A phenylalanine sits on a helix of the target, an antibiotic biosynthesis monooxygenase from Bacillales, and offers its ring to a nanobody. The site around it combines helices with nonpolar residues from neighbouring strands. All structures and outcomes here come from computer prediction, and none has been tested experimentally.

Target: MIIIHAKMTIDSTKEAKFLEEMTSLLELSRAEEGNISYDLTKQTDRENEFIMLEIWKDVNAVTAHNTSAHFTAFAEKAKDYLTAPIQINLFEANKLK

Starting nanobody: QVQLQESGGGLVQPGGSLRLSCAASGDVLLIIKVGWYRQSPGKQRELVATITVDGSTDHVYSVKGRFTISRENAKNAWYLQMNSLKPEDTGVYYCHAELAWGLSSWGQGTQVTVSS

Modelled complex:
Amino acid sequence: MIIIHAKMTIDSTKEAKFLEEMTSLLELSRAEEGNISYDLTKQTDRENEFIMLEIWKDVNAVTAHNTSAHFTAFAEKAKDYLTAPIQINLFEANKLK
Amino acid sequence: QVQLQESGGGLVQPGGSLRLSCAASGDVLLIIKVGWYRQSPGKQRELVATITVDGSTDHVYSVKGRFTISRENAKNAWYLQMNSLKPEDTGVYYCHAELAWGLSSWGQGTQVTVSS
């Protein structure tokens, strides 16, 4: 099981458009066979910080997501919204409960 | 972060063969595409071949039928098999990884010299 935390620092003047683009990404990513969860979260005490919390069945599912049309299209547009380099943490984990 | 290390370069006579290797370490799950590039003396760095994580390959016209890019699935390693080498193939060969989110990483390069 693979866990991904993708931290995005967004231009606050573009947040509404970013969230609009995110709707399609969330829906299509959750529909992928290997997806366990795909949730966008916002930091409560920082206006411009978001974290995508992702759980995937295995490495093949992560590869399928990272090469998918919906993700690659969003990642290309995300360059216009980010004010800092995206921070990505990957974890290999076993679900205990 | 992804680190790339090339090896297998050297001096070879025209018509000879070399096999370049590129070993990846770090956040290798982010890799979606690997390419080999070369830079000849006095020229810009140019693409030679690519391979996506699904195994699809592409080669530039000048090397088709002579060079083959491949991946060893059990290792985070990529290869460029270079056959029928010509003097114009001389240059520094670089491994490049395209990563998720538009990130990328370059190796430091390995010298290939084709000379009689």
């Amino acid at each position: 099981m693979i866990i991904i935390h993708a931290k995005m620092t967004i231009d606050s003047t573009k947040e509404a458009k970013f969230l609009e683009e995110m709707t399609s990404l969330l829906e299509l990513s959750r529909a992928e066979e290997g997806n366990i969860s795909y949730d966008l979260t916002k930091q409560t005490d920082r206006e411009n910080e978001f974290i995508m919390l992702e759980i995937w069945k295995d490495v093949n599912a992560v590869t399928a997501h990272n090469t998918s049309a919906h993700f690659t299209a969003f990642a290309e547009k995300a360059k216009d919204y980010l004010t800092a380099p995206i921070q990505i943490n990957l974890f290999e984990a076993n679900k205990l409960k | 972060q992804v680190q790339l290390q090339e090896s297998g370069g050297g001096l070879v006579q025209p018509g000879g063969s070399l096999r370049l290797s590129c070993a990846a370490s770090g956040d290798v799950l982010l890799i979606i595409k690997v390419g080999w590039y070369r830079q000849s003396p006095g020229k810009q760095r140019e693409l030679v071949a690519t391979i996506t994580v699904d195994g699809s390959t592409d080669h530039v016209y000048s090397v088709k039928g002579r060079f083959t890019i491949s991946r060893e699935n059990a290792k985070n390693a990529w290869y460029l098999q270079m056959n029928s080498l010509k003097p114009e193939d001389t240059g520094v060969y670089y491994c490049h990884a395209e990563l998720a989110w538009g990130l990328s990483s370059w190796g430091q390069g390995t010298q290939v010299t084709v000379s009689s």

Numbering runs sequentially along each chain, not by an antibody scheme. The phenylalanine is the target's F71, initially touched by the binder's A100 and W101. Every mutation is in the binder, and each mutant is made from and compared with the running best, at first the starting nanobody.

The CDR1 mutation L30Y is predicted to be deleterious. The leucine rests against the target's I88 and L90, whereas the mutant cannot be placed reliably. A large ring with a polar tip may fit this aliphatic patch poorly.

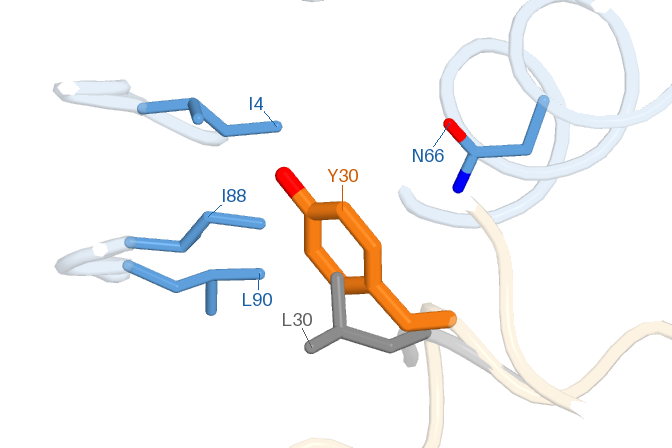
L30Y near the target's I4, N66, I88 and L90, with the old side chain gray, the new one orange and target residues blue. Dashes in these pictures mark polar contacts in a single prediction; the text counts only contacts that most of the models share.

With D27I and L29G, both in CDR1, the modelled interaction gets much weaker. D27 lies against the target's L90, and L29 against I2, V59 and L90. The mutant's pose is uncertain. Glycine gives up a whole nonpolar side chain, a plausible cost, though the two mutations cannot be separated.

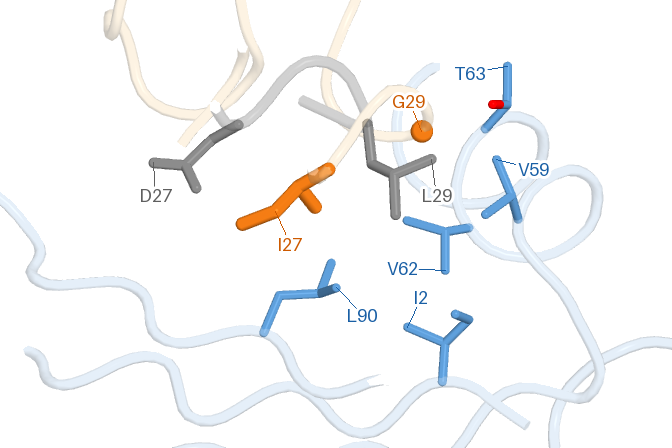
D27I and L29G beside the target's I2, V59, V62, T63 and L90.

D27F with L29F is predicted to bind worse. Both positions are now hydrophobic, yet no dependable pose emerges. Shape may therefore matter as well as hydrophobicity around the target's L90.

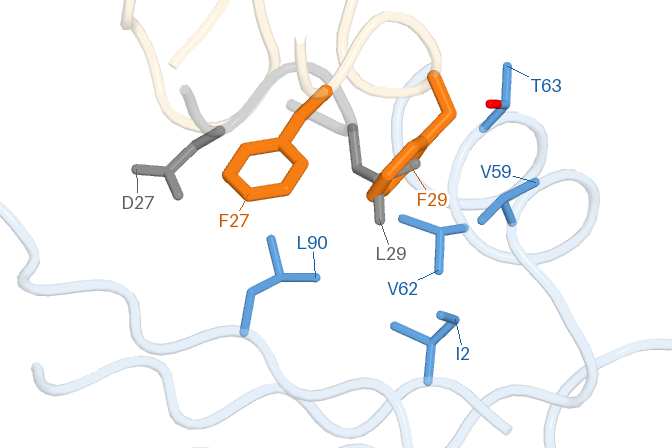
D27F and L29F with the target's I2, V59, V62, T63 and L90.

Combining L29N with A100L in CDR3 gives a mutant far inferior by the score, its position unresolved. Asparagine brings an amide to a nonpolar contact, while leucine adds bulk where alanine meets the target's N66 and F71. Either could be responsible.

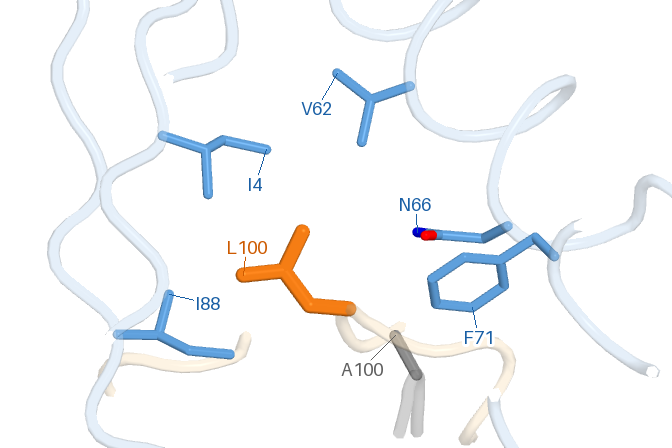
A100L among the target's I4, V62, N66, F71 and I88.

The triple CDR1 mutant L29V, L30P, I32K is predicted to bind far worse. It shortens one leucine, constrains the backbone at the other, and puts a charge where I32 meets the target's N66 and T67. Without a reliable pose, the loss cannot be apportioned.

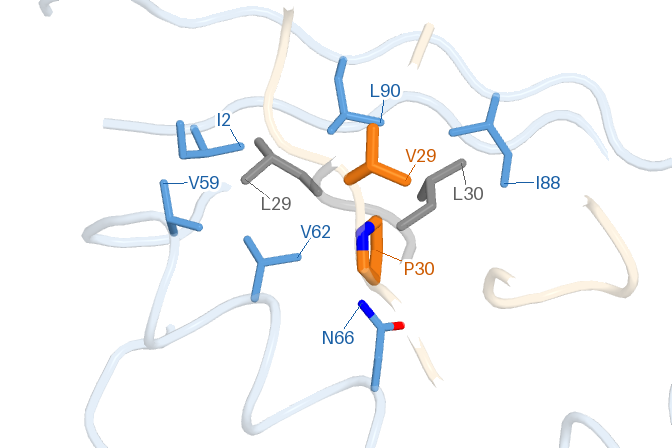
L29V and L30P near the target's I2, V59, V62, N66, I88 and L90.

L103V, in CDR3, is inferior by the score. Leucine only grazes the target's I86 and I88, and the shorter valine makes no lasting contact. Even a light touch on this nonpolar edge seems to count.

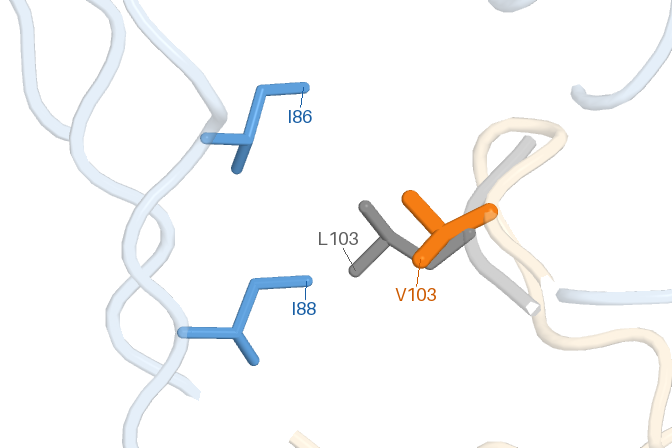
L103V beside the target's I86 and I88.

Together, L30V, V53I and G102D are predicted to be strongly deleterious. Before mutation, L30 covers the target's I88 and L90, V53 in CDR2 meets T63, and G102 in CDR3 brushes K79. Afterwards the pose is in doubt, so nothing shows whether the shorter valine, the larger isoleucine or the new charge is at fault.

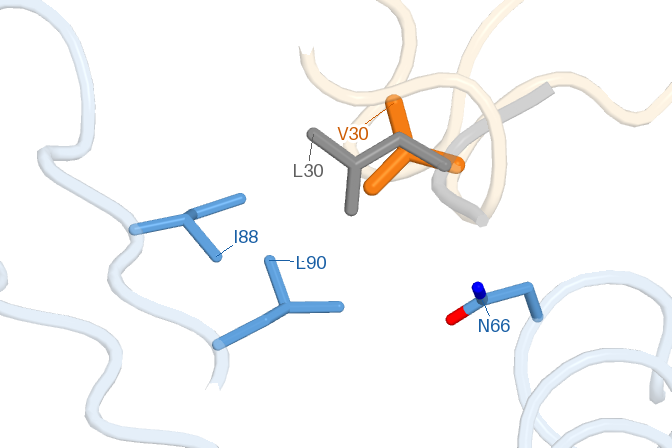
L30V with the target's N66, I88 and L90.

The modelled interaction becomes far weaker with D27N, L29E and I32F, and the binder has no trustworthy placement. Glutamate would be costly to bury among the target's I2, V59 and L90, and phenylalanine might crowd N66 and T67, but neither effect is isolated.

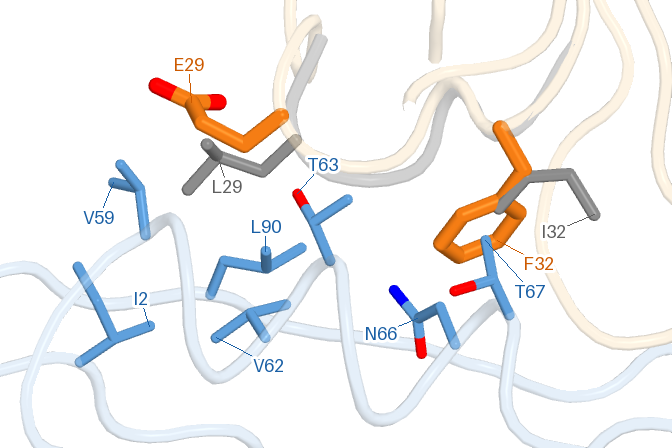
L29E and I32F, laid onto the earlier design's pose, near the target's I2, V59, V62, T63, N66, T67 and L90.

I32V is predicted to be neutral. Valine keeps isoleucine's contacts with the target's N66 and T67, suggesting that the extra carbon contributes little. The starting nanobody remains the running best.

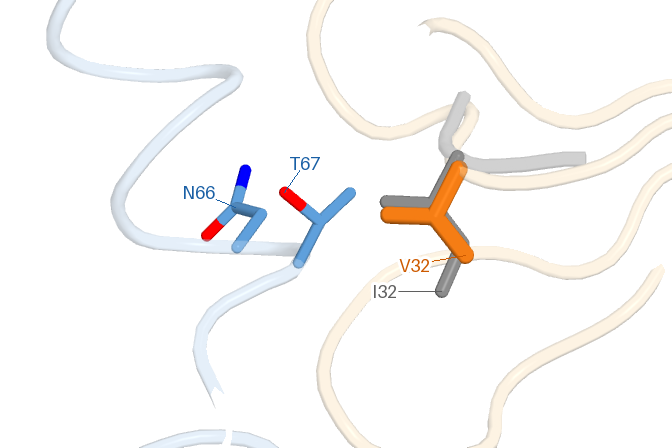
I32V against the target's N66 and T67.

D54Y, in CDR2, is predicted to bind better. Aspartate makes no persistent contact, but tyrosine lies against the target's T63 and T67, and the binder's L29 also gains a contact with V62. These threonines sit about a helical turn apart, and a broad ring probably suits the surface they form. Y54 joins the running best.

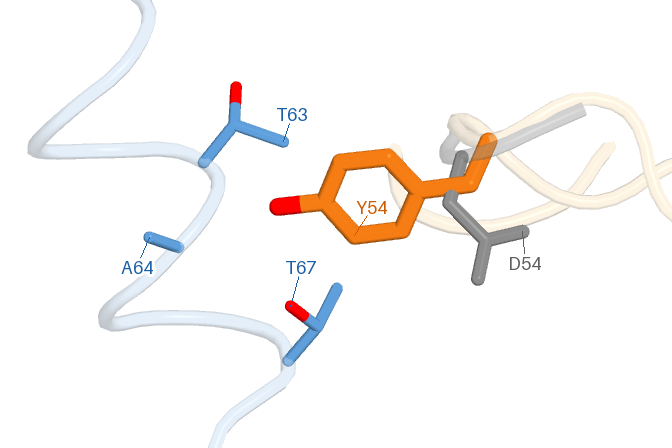
D54Y beside the target's T63, A64 and T67.

W101F, in CDR3, is far inferior by the score. In the running best, tryptophan touches the target's F71, F74, A75, A78, I86 and I88, whereas the mutant finds no convincing pose. A single ring is probably too small to span this hydrophobic pocket as the indole does.

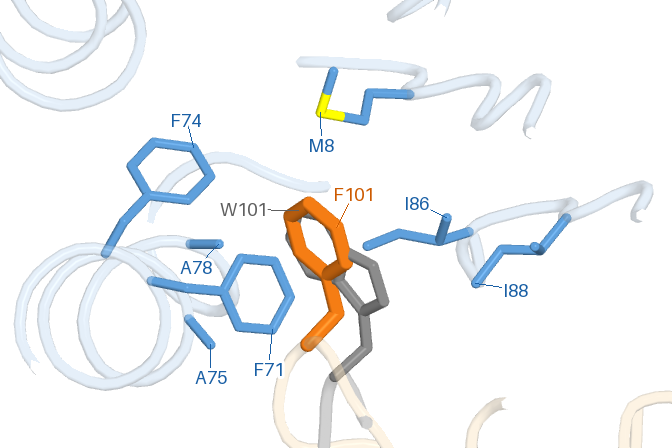
W101F among the target's M8, F71, F74, A75, A78, I86 and I88.

The pair D27N and G102S is predicted to be beneficial. N27 keeps the contact with the target's L90 and adds a hydrogen bond to the backbone of I88. S102 hydrogen-bonds to the target's E76, where glycine had no steady partner. Both side chains can donate hydrogen bonds, and either may explain the gain. Both are carried forward.

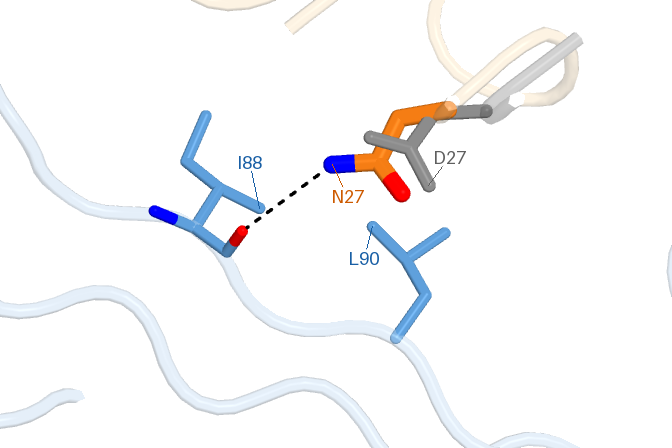
D27N near the target's I88 and L90.

With L29G and S102Y, the mutant is predicted to bind much worse. L29's packing on the target's V59, V62 and L90 dwindles to glancing contacts. Y102 trades the hydrogen bond to E76 for one to the backbone of T72, and lies against A75, E76 and K79. Elsewhere, the binder's Y54 gains a hydrogen bond to T67, but its I32 loses N66 and its W101 loses M8 and A78. The new contacts apparently cannot repay the lost packing, though either mutation could contribute.

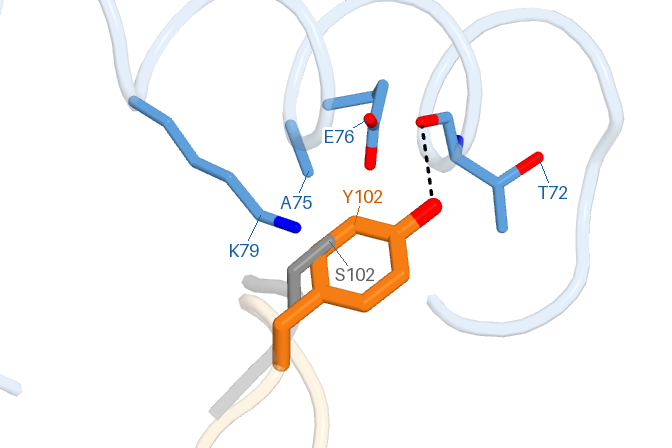
S102Y beside the target's T72, A75, E76 and K79.

N27M with W101Y is inferior by the score. Methionine touches the target's I88 and L90 but gives up the backbone hydrogen bond. Y101 retains F71, I86 and I88, reaches A6 and hydrogen-bonds to the target's E54, while losing M8, F74, A75 and A78. The smaller ring may again leave part of the pocket unfilled, though the change at 27 could also cost something.

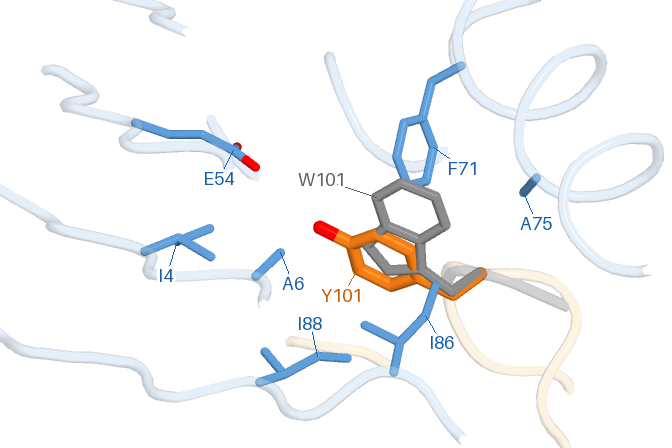
W101Y among the target's I4, A6, E54, F71, A75, I86 and I88.

The modelled interaction gets stronger with N27Y, I32T and, in CDR3, S104E. Y27 exchanges the bond to the backbone of the target's I88 for one to N89, and packs against both N89 and L90. T32 preserves the contacts with N66 and T67, and position 104 has no stable contact before or after. The contacts point toward the tyrosine, but no mutant tests it alone. All three enter the running best.

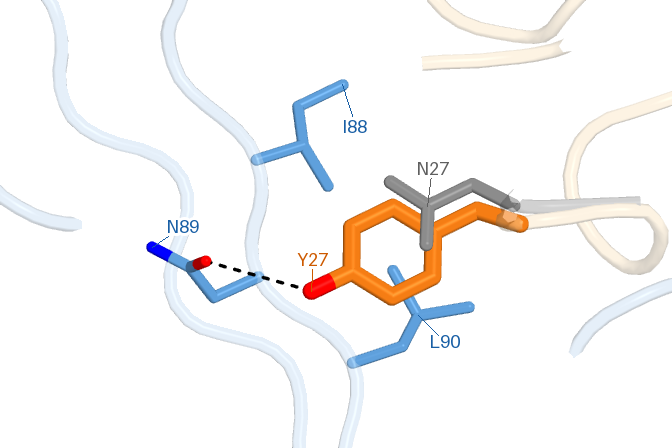
N27Y beside the target's I88, N89 and L90.

Y27D, W101Y and S102G together are predicted to be strongly deleterious. D27 keeps the target's L90 but loses N89, and G102 forfeits the bond to E76, merely skimming A75. Y101 again reaches A6 and the target's E54 while leaving M8, F74, A75 and A78. These losses may well add up, and the running best stays unchanged.

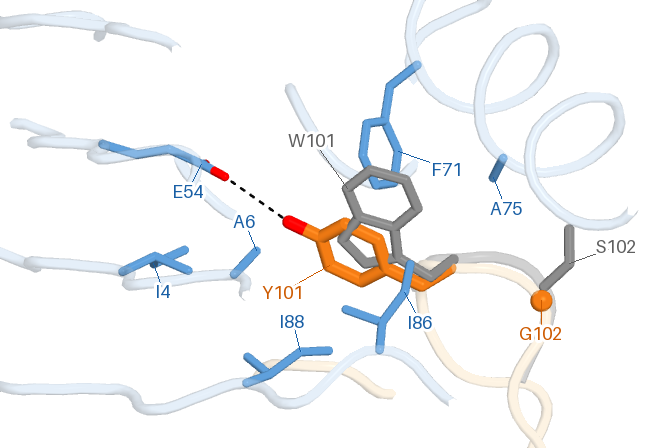
W101Y and S102G with the target's I4, A6, E54, F71, A75, I86 and I88.

The best design overall carries D27Y, I32T, D54Y, G102S and S104E. It is far superior to the starting nanobody by the score, and its interface is predicted with confidence.

Final nanobody: QVQLQESGGGLVQPGGSLRLSCAASGYVLLITKVGWYRQSPGKQRELVATITVYGSTDHVYSVKGRFTISRENAKNAWYLQMNSLKPEDTGVYYCHAELAWSLESWGQGTQVTVSS

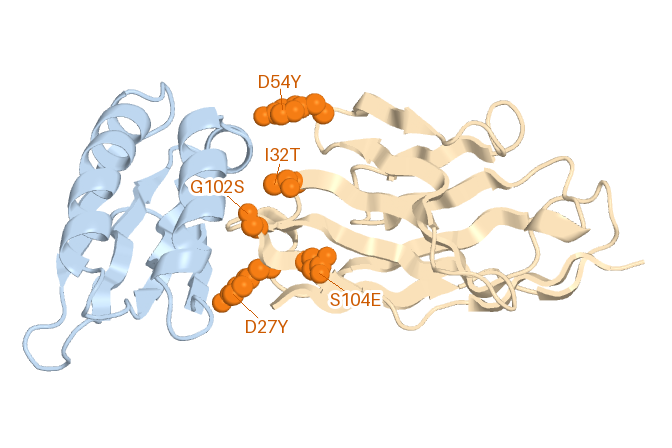
The final complex, with the target pale blue, the binder pale orange and side chains that differ from the start as orange spheres.

For this target, the predictions favor a hydrophobic core. The binder's W101 fills the pocket around the target's F71, with the small A100 alongside. Leucines at binder positions 29, 30 and 103 cover the target's V59, V62, I86, I88 and L90. The evidence for L29 is less direct, since it never changes alone.

Around that core, the predictions favor tyrosine at binder position 54 against the target's T63 and T67, with V53 beside it, and tolerate isoleucine, valine or threonine at 32. Tyrosine at 27 and serine at 102, each introduced with other mutations, supply hydrogen bonds to the target's N89 and E76. They argue against a smaller ring at 101, a shorter side chain at 103, tyrosine at 30, and combinations that replace either CDR1 leucine.